Engineer: The target is a GNAT family acetyltransferase from Micromonosporaceae, possibly one domain of a larger protein.

Its sequence is: MPQLHTSVMIRYATYTDTPQVAKTLVEAFLDTPESSWLIPDPVARRRVYQRFCPALIDYGLRQGSIYRTEDYSAVAVWRPCSLILPNPVEYEQLLDDTCGEYAYRFRLLDNALAERHPVGEHHYLAYLGVAPDRQGYGLGTALLNHRHAIFDTAGSAAYVVASSPGARDLYARLGYRLTATAPFHLPDGGPLLWPMWRQPQLARRYLN

The starting design, a 79-residue minibinder, is: MEEVRELLREAREALARGDISLPEFRALMRRRSRLYERYGRDPEFMEYYKQLYVIFNALRAVIRVGTEAEYEEAARRAR

Here is the predicted structure of the unmutated complex.
């Protein structure tokens, strides 16, 4: 039926959504360059992510907001400002509990990100995942624009670190620009990451 | 372990002052990152690292945000 192009229904996630939100993030991230660097063995990577992602989502629900499509095919994890963590000791324990011996590179990643995180008020897109069989249908764009509309009205900036050229290009189309920090490589032959900043897109009626 | 104890002392001093510039903060962060790369598999080091992690998270709240405004004012005056 051609009537299935209605607006994508976007919902705020709660703890009851954790299993399905986490499943989407596992599948979306499993084959990314960043994830392959974090845990090169794909069998171990899936096993660790199946523990890590649910814990990360529960932690994320306490400190920020998570939005998902009605069918869980896409998930966006936002934090109001990553500089203010509600419980950094809890996050460190989460890494030990879920990643075990693989936590070393997770902390290398965390350090590289923290070293470059911008100052000033902003919203931080910590994660954006779209189920592999649902990619290419604009779901990531829909989730982002849902939040961007609110940010634009409020005059709020947004920040993301893209983990692939495809993600970088998507964010660029939505008004994100590379920061002065410049793209950087993760250590030990790790992939390139792109820190990107979005100024609010004020409507023409606010100009002049 | 002297390196990590010194970094911890410096970070605590900055936090007690309630004031750190962005370049200073990033220099401390790079030192923490290098120490972690070298010693992050050592359990003794990780006891200090967890203290550093908490203190550095708190330091972010005292980074001088007005540095950009001061720069723009100085640039305007230099015209």
């Amino acid at each position: 039926m051609p009537q299935l192009h209605t607006s994508v229904m976007i919902r705020y996630a709660t703890y009851t959504d954790t299993p399905q939100v986490a499943k989407t993030l596992v599948e979306a991230f499993l084959d990314t360059p960043e994830s392959s660097w974090l845990i090169p063995d794909p069998v171990a990577r899936r096993r660790v992510y199946q523990r890590f992602c649910p814990a990360l989502i529960d932690y994320g629900l306490r400190q920020g907001s998570i939005y998902r499509t009605e069918d869980y095919s896409a998930v966006a994890v936002w934090r109001p400002c990553s500089l203010i963590l509600p419980n950094p000791v809890e996050y460190e324990q989460l890494l030990d509990d879920t990643c075990g011996e693989y936590a070393y590179r997770f902390r290398l990643l965390d350090n590289a990100l923290a070293e470059r995180h911008p100052v000033g008020e902003h919203h931080y897109l910590a994660y954006l995942g779209v189920a592999p069989d649902r990619q290419g249908y604009g779901l990531g764009t829909a989730l982002l624009n849902h939040r961007h509309a609110i940010f634009d009205t409020a005059g709020s900036a947004a920040y993301v670190v893209a983990s692939s050229p495809g993600a970088r290009d998507l964010y660029a189309r939505l008004g994100y620009r590379l920061t002065a920090t410049a793209p950087f490589h993760l250590p030990d032959g790790g992939p390139l990451l792109w820190p990107m900043w979005r100024q609010p897109q004020l409507a023409r009626r606010y100009l002049n | 372990m002297e390196e990590v104890r010194e970094l911890l002392r410096e970070a605590r001093e900055a936090l007690a002052r309630g004031d750190i510039s962005l370049p200073e903060f990033r220099a401390l962060m790079r030192r923490r990152s290098r120490l972690y790369e070298r010693y992050g598999r050592d359990p003794e080091f990780m006891e200090y690292y967890k203290q550093l992690y908490v203190i550095f998270n708190a330091l972010r709240a005292v980074i001088r945000v007005g540095t950009e405004a001061e720069y723009e004012e100085a640039a305007r005056r230099a015209r």

Where does it sit?

Analyst: Its second and third helices lie against target helices and loops between roughly Leu83 and Val119. Every structure and binding outcome here is predicted, not measured.

Engineer: What does R5E do to the interaction?

Analyst: Nothing notable; the predicted interaction holds. Neither side chain makes steady target contact from the binder's first helix. The starting design remains the incumbent, our best so far.

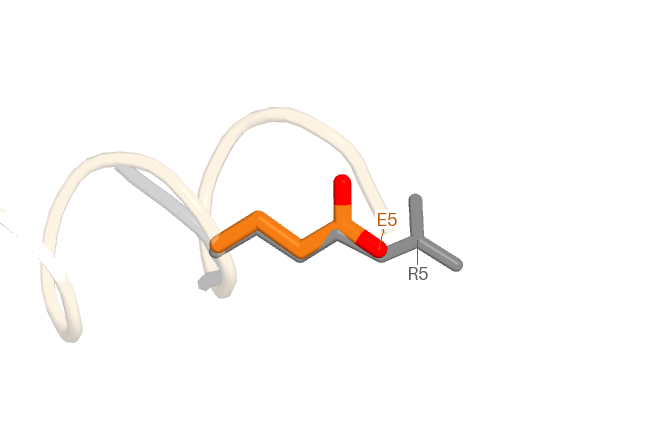
R5E has no target residue near enough to draw; close-ups show old side chains in gray, new ones in orange and target residues in blue. Only one of the repeated predictions is pictured each time, with dashes for its possible hydrogen bonds; the description keeps to bonds found in a majority of the models.

Engineer: Does the N57L variant bind more tightly?

Analyst: No, predicted binding is weaker, so it is dropped. Asn57, in the binder's third helix, touches the target's Leu85 and Pro88. Leucine keeps only Pro88, suggesting that contact with Leu85 matters.

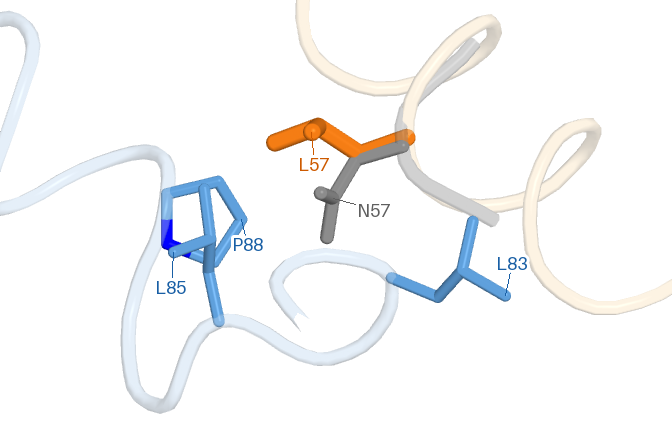
N57L with target Leu83, Leu85 and Pro88.

Engineer: How does R64M affect binding strength?

Analyst: Predicted strength increases, making this the incumbent. Arg64, in the third helix, has no steady partner, whereas methionine rests against the target's Ser82 and Val119. An uncharged, greasy chain probably suits these loops better. Elsewhere, binder Val54 reaches target Pro88, while binder Arg32 loses its hydrogen bond to target Asn111.

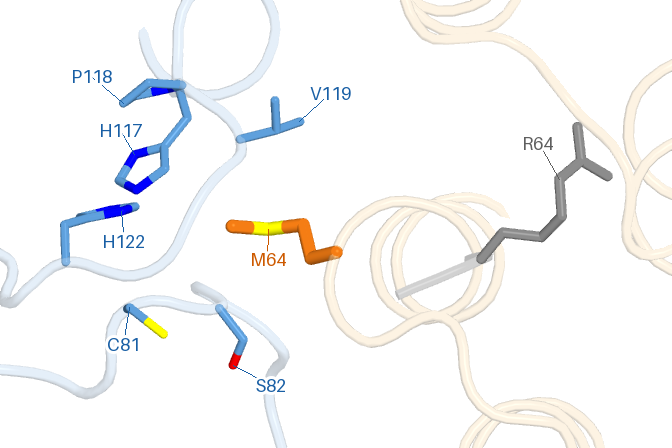
R64M, with the old binder overlaid on the new pose, near target Ser82, His117, Pro118 and Val119.

Engineer: Do M29L, N57Y and A78L together make a better binder?

Analyst: No, it is predicted to be no different, and none is kept. In the second helix, Leu29 covers the target's Ala114 and Glu115 as methionine does. Tyr57 retains Pro88 and the hydrogen bond that the incumbent's Asn57 now makes to the Leu85 backbone, though other loop contacts fall away. Position 78 stays clear of the target.

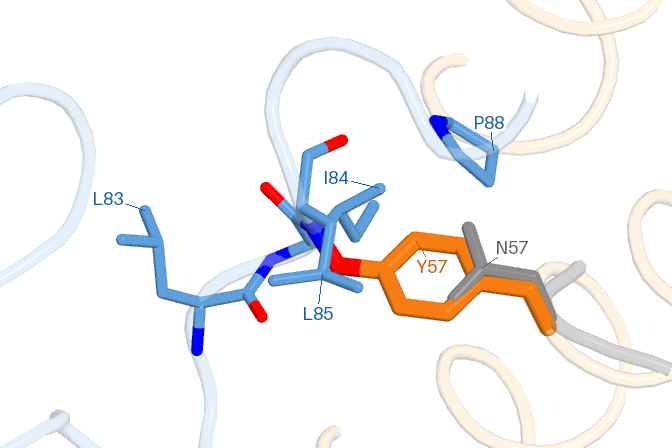
N57Y with target Leu83, Ile84, Leu85 and Pro88.

Engineer: Do L22K, R32K and R77Q reduce binding?

Analyst: Yes, predicted binding falls sharply, so the incumbent stays. Lys22, in the second helix, still meets target Val119. Lys32 hydrogen-bonds to Asn111, which arginine only grazes, and position 77 has no partner. Binder Arg26 loses its bond to the target's His117 backbone, while binder Arg34 gains a salt bridge to Glu115. These contacts don't clearly explain so large a drop.

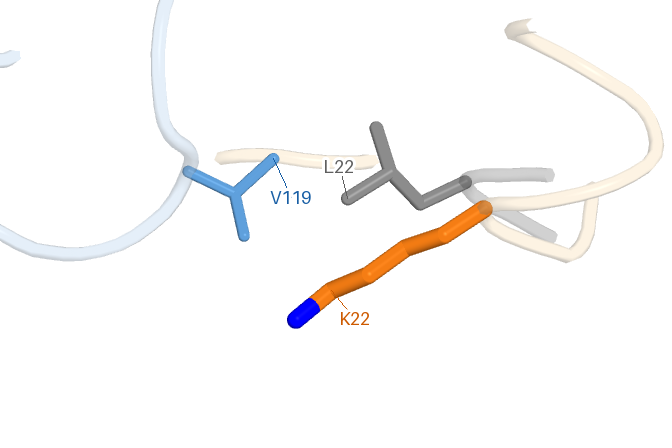
L22K beside target Val119.

Engineer: What does R60K do to the interaction?

Analyst: It loosens it in the model and is dropped. From the third helix, Arg60 lies against the target's Leu83 and Ile84 and hydrogen-bonds to the Ala114 backbone. Lysine touches only Leu85, and the binder's Tyr53 and Asn57 lose contacts too. Since the charge is unchanged, arginine's reach and broad hydrogen-bonding tip are probably what count.

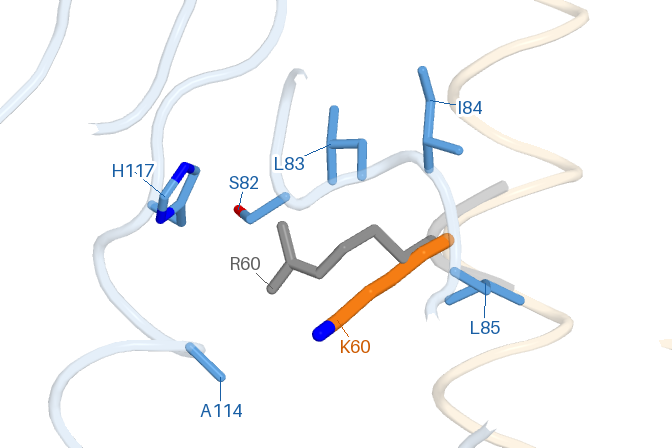
R60K with target Leu83, Ile84, Leu85, Ala114 and His117.

Engineer: Does R41E bind more tightly than the incumbent?

Analyst: No, computed binding is weaker, so Arg41 stays. Both side chains touch target Tyr104 from the loop between the binder's second and third helices, so contacts alone don't explain it. An aromatic ring may prefer a positive neighbor to a negative one.

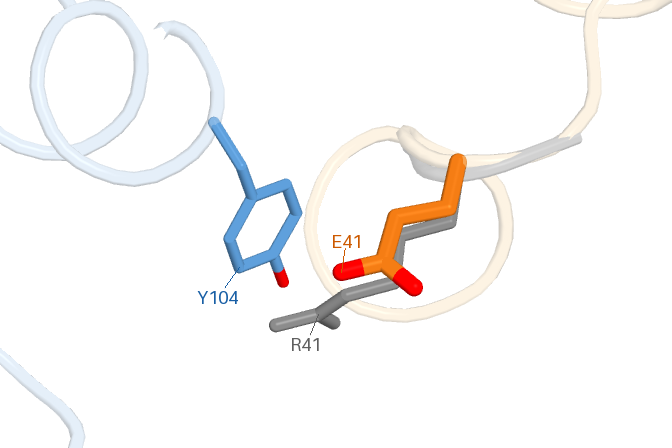
R41E beside target Tyr104.

Engineer: What is the impact of L22E, Y53V and I63L?

Analyst: Predicted strength increases, and all three enter the incumbent. Glu22 keeps leucine's contact with target Val119. In the third helix, Leu63 settles against Val119, which isoleucine only brushes. Val53 keeps target Glu92 but gives up tyrosine's contacts with Leu85, Pro88 and Tyr91, and binder Arg32 regains its bond to Asn111. A closer fit around Val119 may help, but no single mutation can be credited.

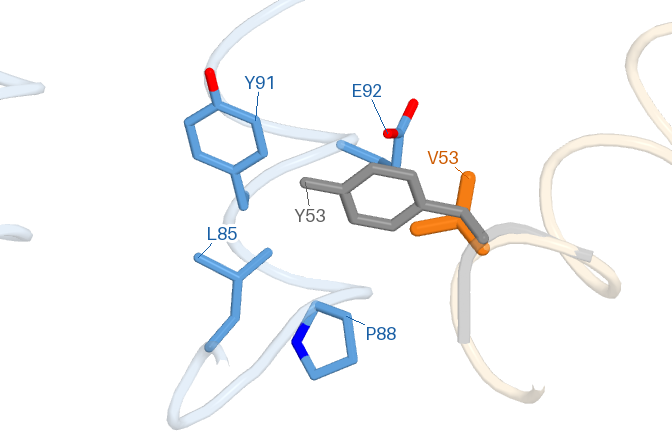
Y53V with target Leu85, Pro88, Tyr91 and Glu92.

Engineer: Do E6A, N57Y and R79E make a better binder?

Analyst: No, the prediction is about the same, and they are set aside. Positions 6 and 79 have no steady target contact. Tyr57 still touches the target's Leu85 and Pro88, though without asparagine's hydrogen bond to the backbone.

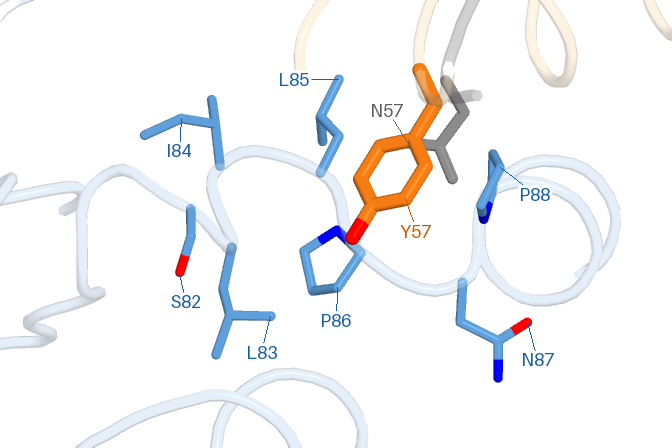
N57Y beside the target stretch from Ser82 to Pro88.

Engineer: Does N57Y alone reduce binding?

Analyst: No, predicted binding holds, and Asn57 stays. Here tyrosine keeps the bond to the target's Leu85 backbone and adds Pro86, without benefit. Every tolerated variant at 57 keeps some contact with Leu85, which may matter more than that particular bond.

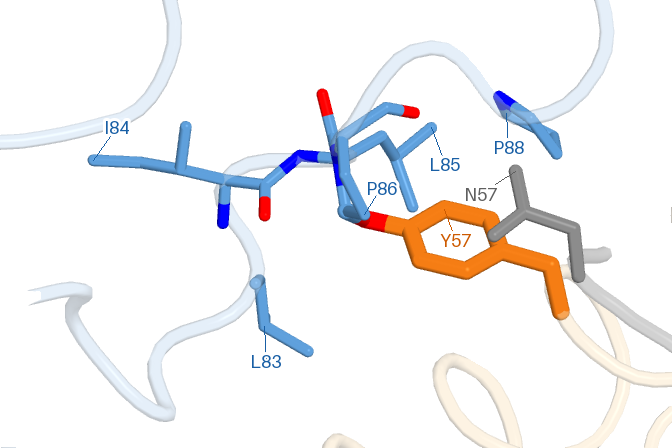
N57Y with target Leu85, Pro86 and Pro88.

Engineer: What do M29E, S33H and R60T do to the interaction?

Analyst: They loosen it greatly in the model, the binder shifts position, and the variant is dropped. Glu29 loses target Ala114 and puts a negative charge beside Glu115. His33 keeps serine's hydrogen bond to Glu115 and adds contact with Asn111. Thr60 loses both Ile84 and the Ala114 backbone. Charge repulsion and the missing arginine are plausible causes, the latter echoing R60K, but they can't be separated.

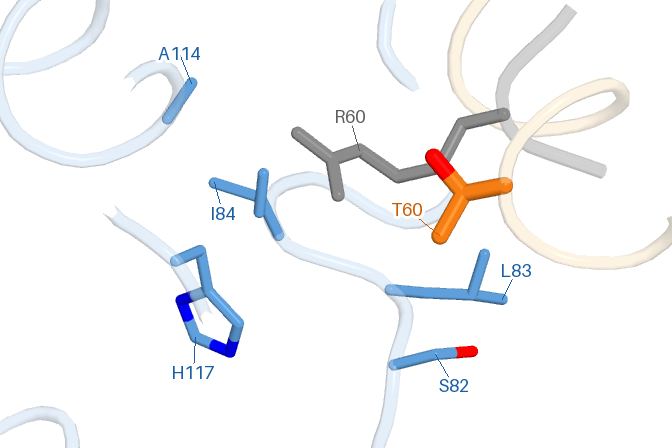
R60T with target Leu83, Ile84, Ala114 and His117.

Engineer: Does the M64I variant bind more tightly?

Analyst: No, predicted binding is essentially unchanged, so Met64 stays. Isoleucine keeps target Ser82 but loses Val119. Binder Leu63 may already cover that valine well enough, or the earlier gain may owe more to replacing arginine with something nonpolar.

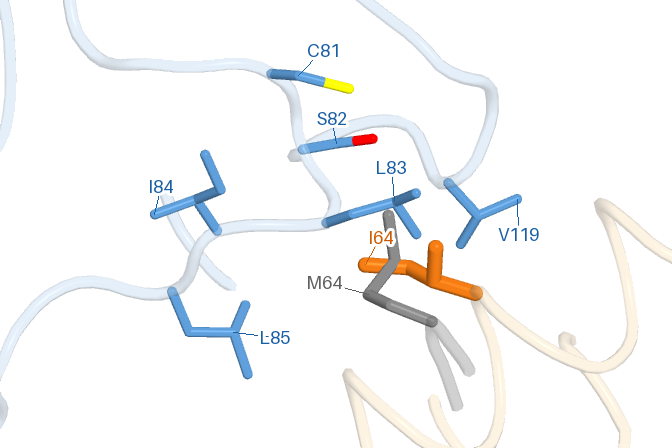
M64I with target Ser82, Ile84 and Val119.

Engineer: How do R32Y, S33T and Y49F affect binding strength?

Analyst: Predicted strength decreases steeply, and none is kept. Tyr32 preserves arginine's hydrogen bond to target Asn111. Thr33 loses serine's bond to Glu115, and Phe49, in the third helix, lacks the hydroxyl that bonds to Asn111. The binder's Tyr36, Met46 and Val53 also lose contacts. This suggests the polar network steadies both helices, though no mutation is isolated.

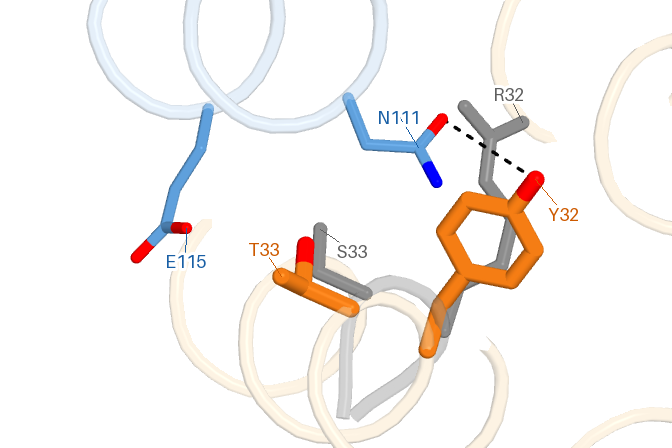
S33T and R32Y with target Asn111 and Glu115.

Engineer: Does V65A make a better binder?

Analyst: No, it is no different in the prediction, and the incumbent stands. Though next to Met64, position 65 has no steady target contact with either side chain. Binder Arg60 picks up target His117, to no evident effect.

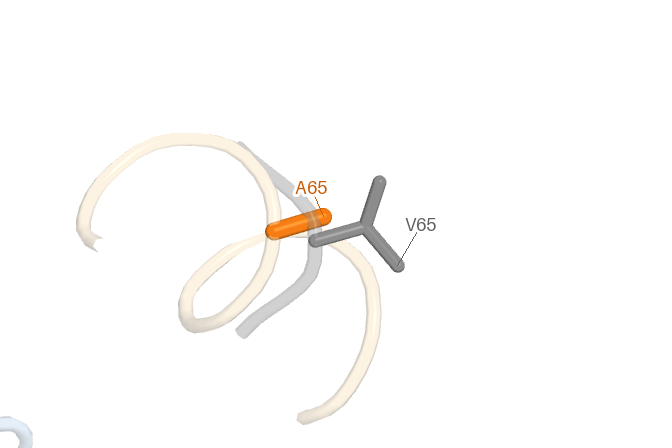
V65A, with no target residue near enough to draw.

Engineer: Do V4A, D19E and A27E reduce binding?

Analyst: No, modelled binding holds, and they aren't carried forward. These positions, in the first helix, the following loop and the second helix, make no steady target contact before or after, which probably explains the tolerance.

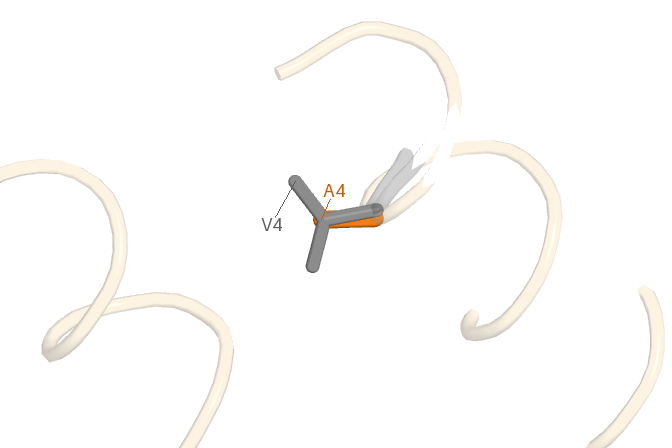
V4A, with no target residue close enough to show.

Engineer: Which design is best overall?

Analyst: The one carrying R64M, L22E, Y53V and I63L. It is predicted to bind better than the start, with a confidently modelled interface.

Its sequence is: MEEVRELLREAREALARGDISEPEFRALMRRRSRLYERYGRDPEFMEYYKQLVVIFNALRAVLMVGTEAEYEEAARRAR

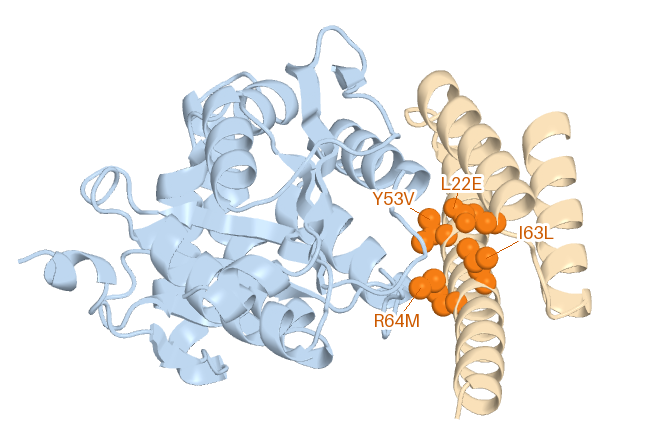
The final complex, with the target in pale blue, the binder in pale orange and side chains that differ from the start as orange spheres.

Engineer: What does this target want from a binder?

Analyst: The predictions favor nonpolar side chains near the target's Ser82 and Val119: methionine or isoleucine at binder position 64, with Leu63 alongside. They favor arginine at 60, bridging target Ile84 and the Ala114 backbone, arginine at 41 beside target Tyr104, and asparagine or tyrosine at 57 against target Leu85.

In the middle, the best design bonds its Arg32 and Tyr49 to target Asn111, and its Ser33 and Arg26 to Glu115, with nonpolar Met29 nearby. Its Tyr36 against target Tyr104, Arg107 and Leu108, and its Lys50 salt bridge to Asp96, persist but are never mutated.

The predictions argue against leucine at 57, lysine at 60 and glutamate at 41. Lysines at 22 and 32, glutamate at 29, threonine at 60 and removing the hydrogen bonds at 33 and 49 are suspect too, though only from combined variants. Changes away from the interface offer no predicted gain.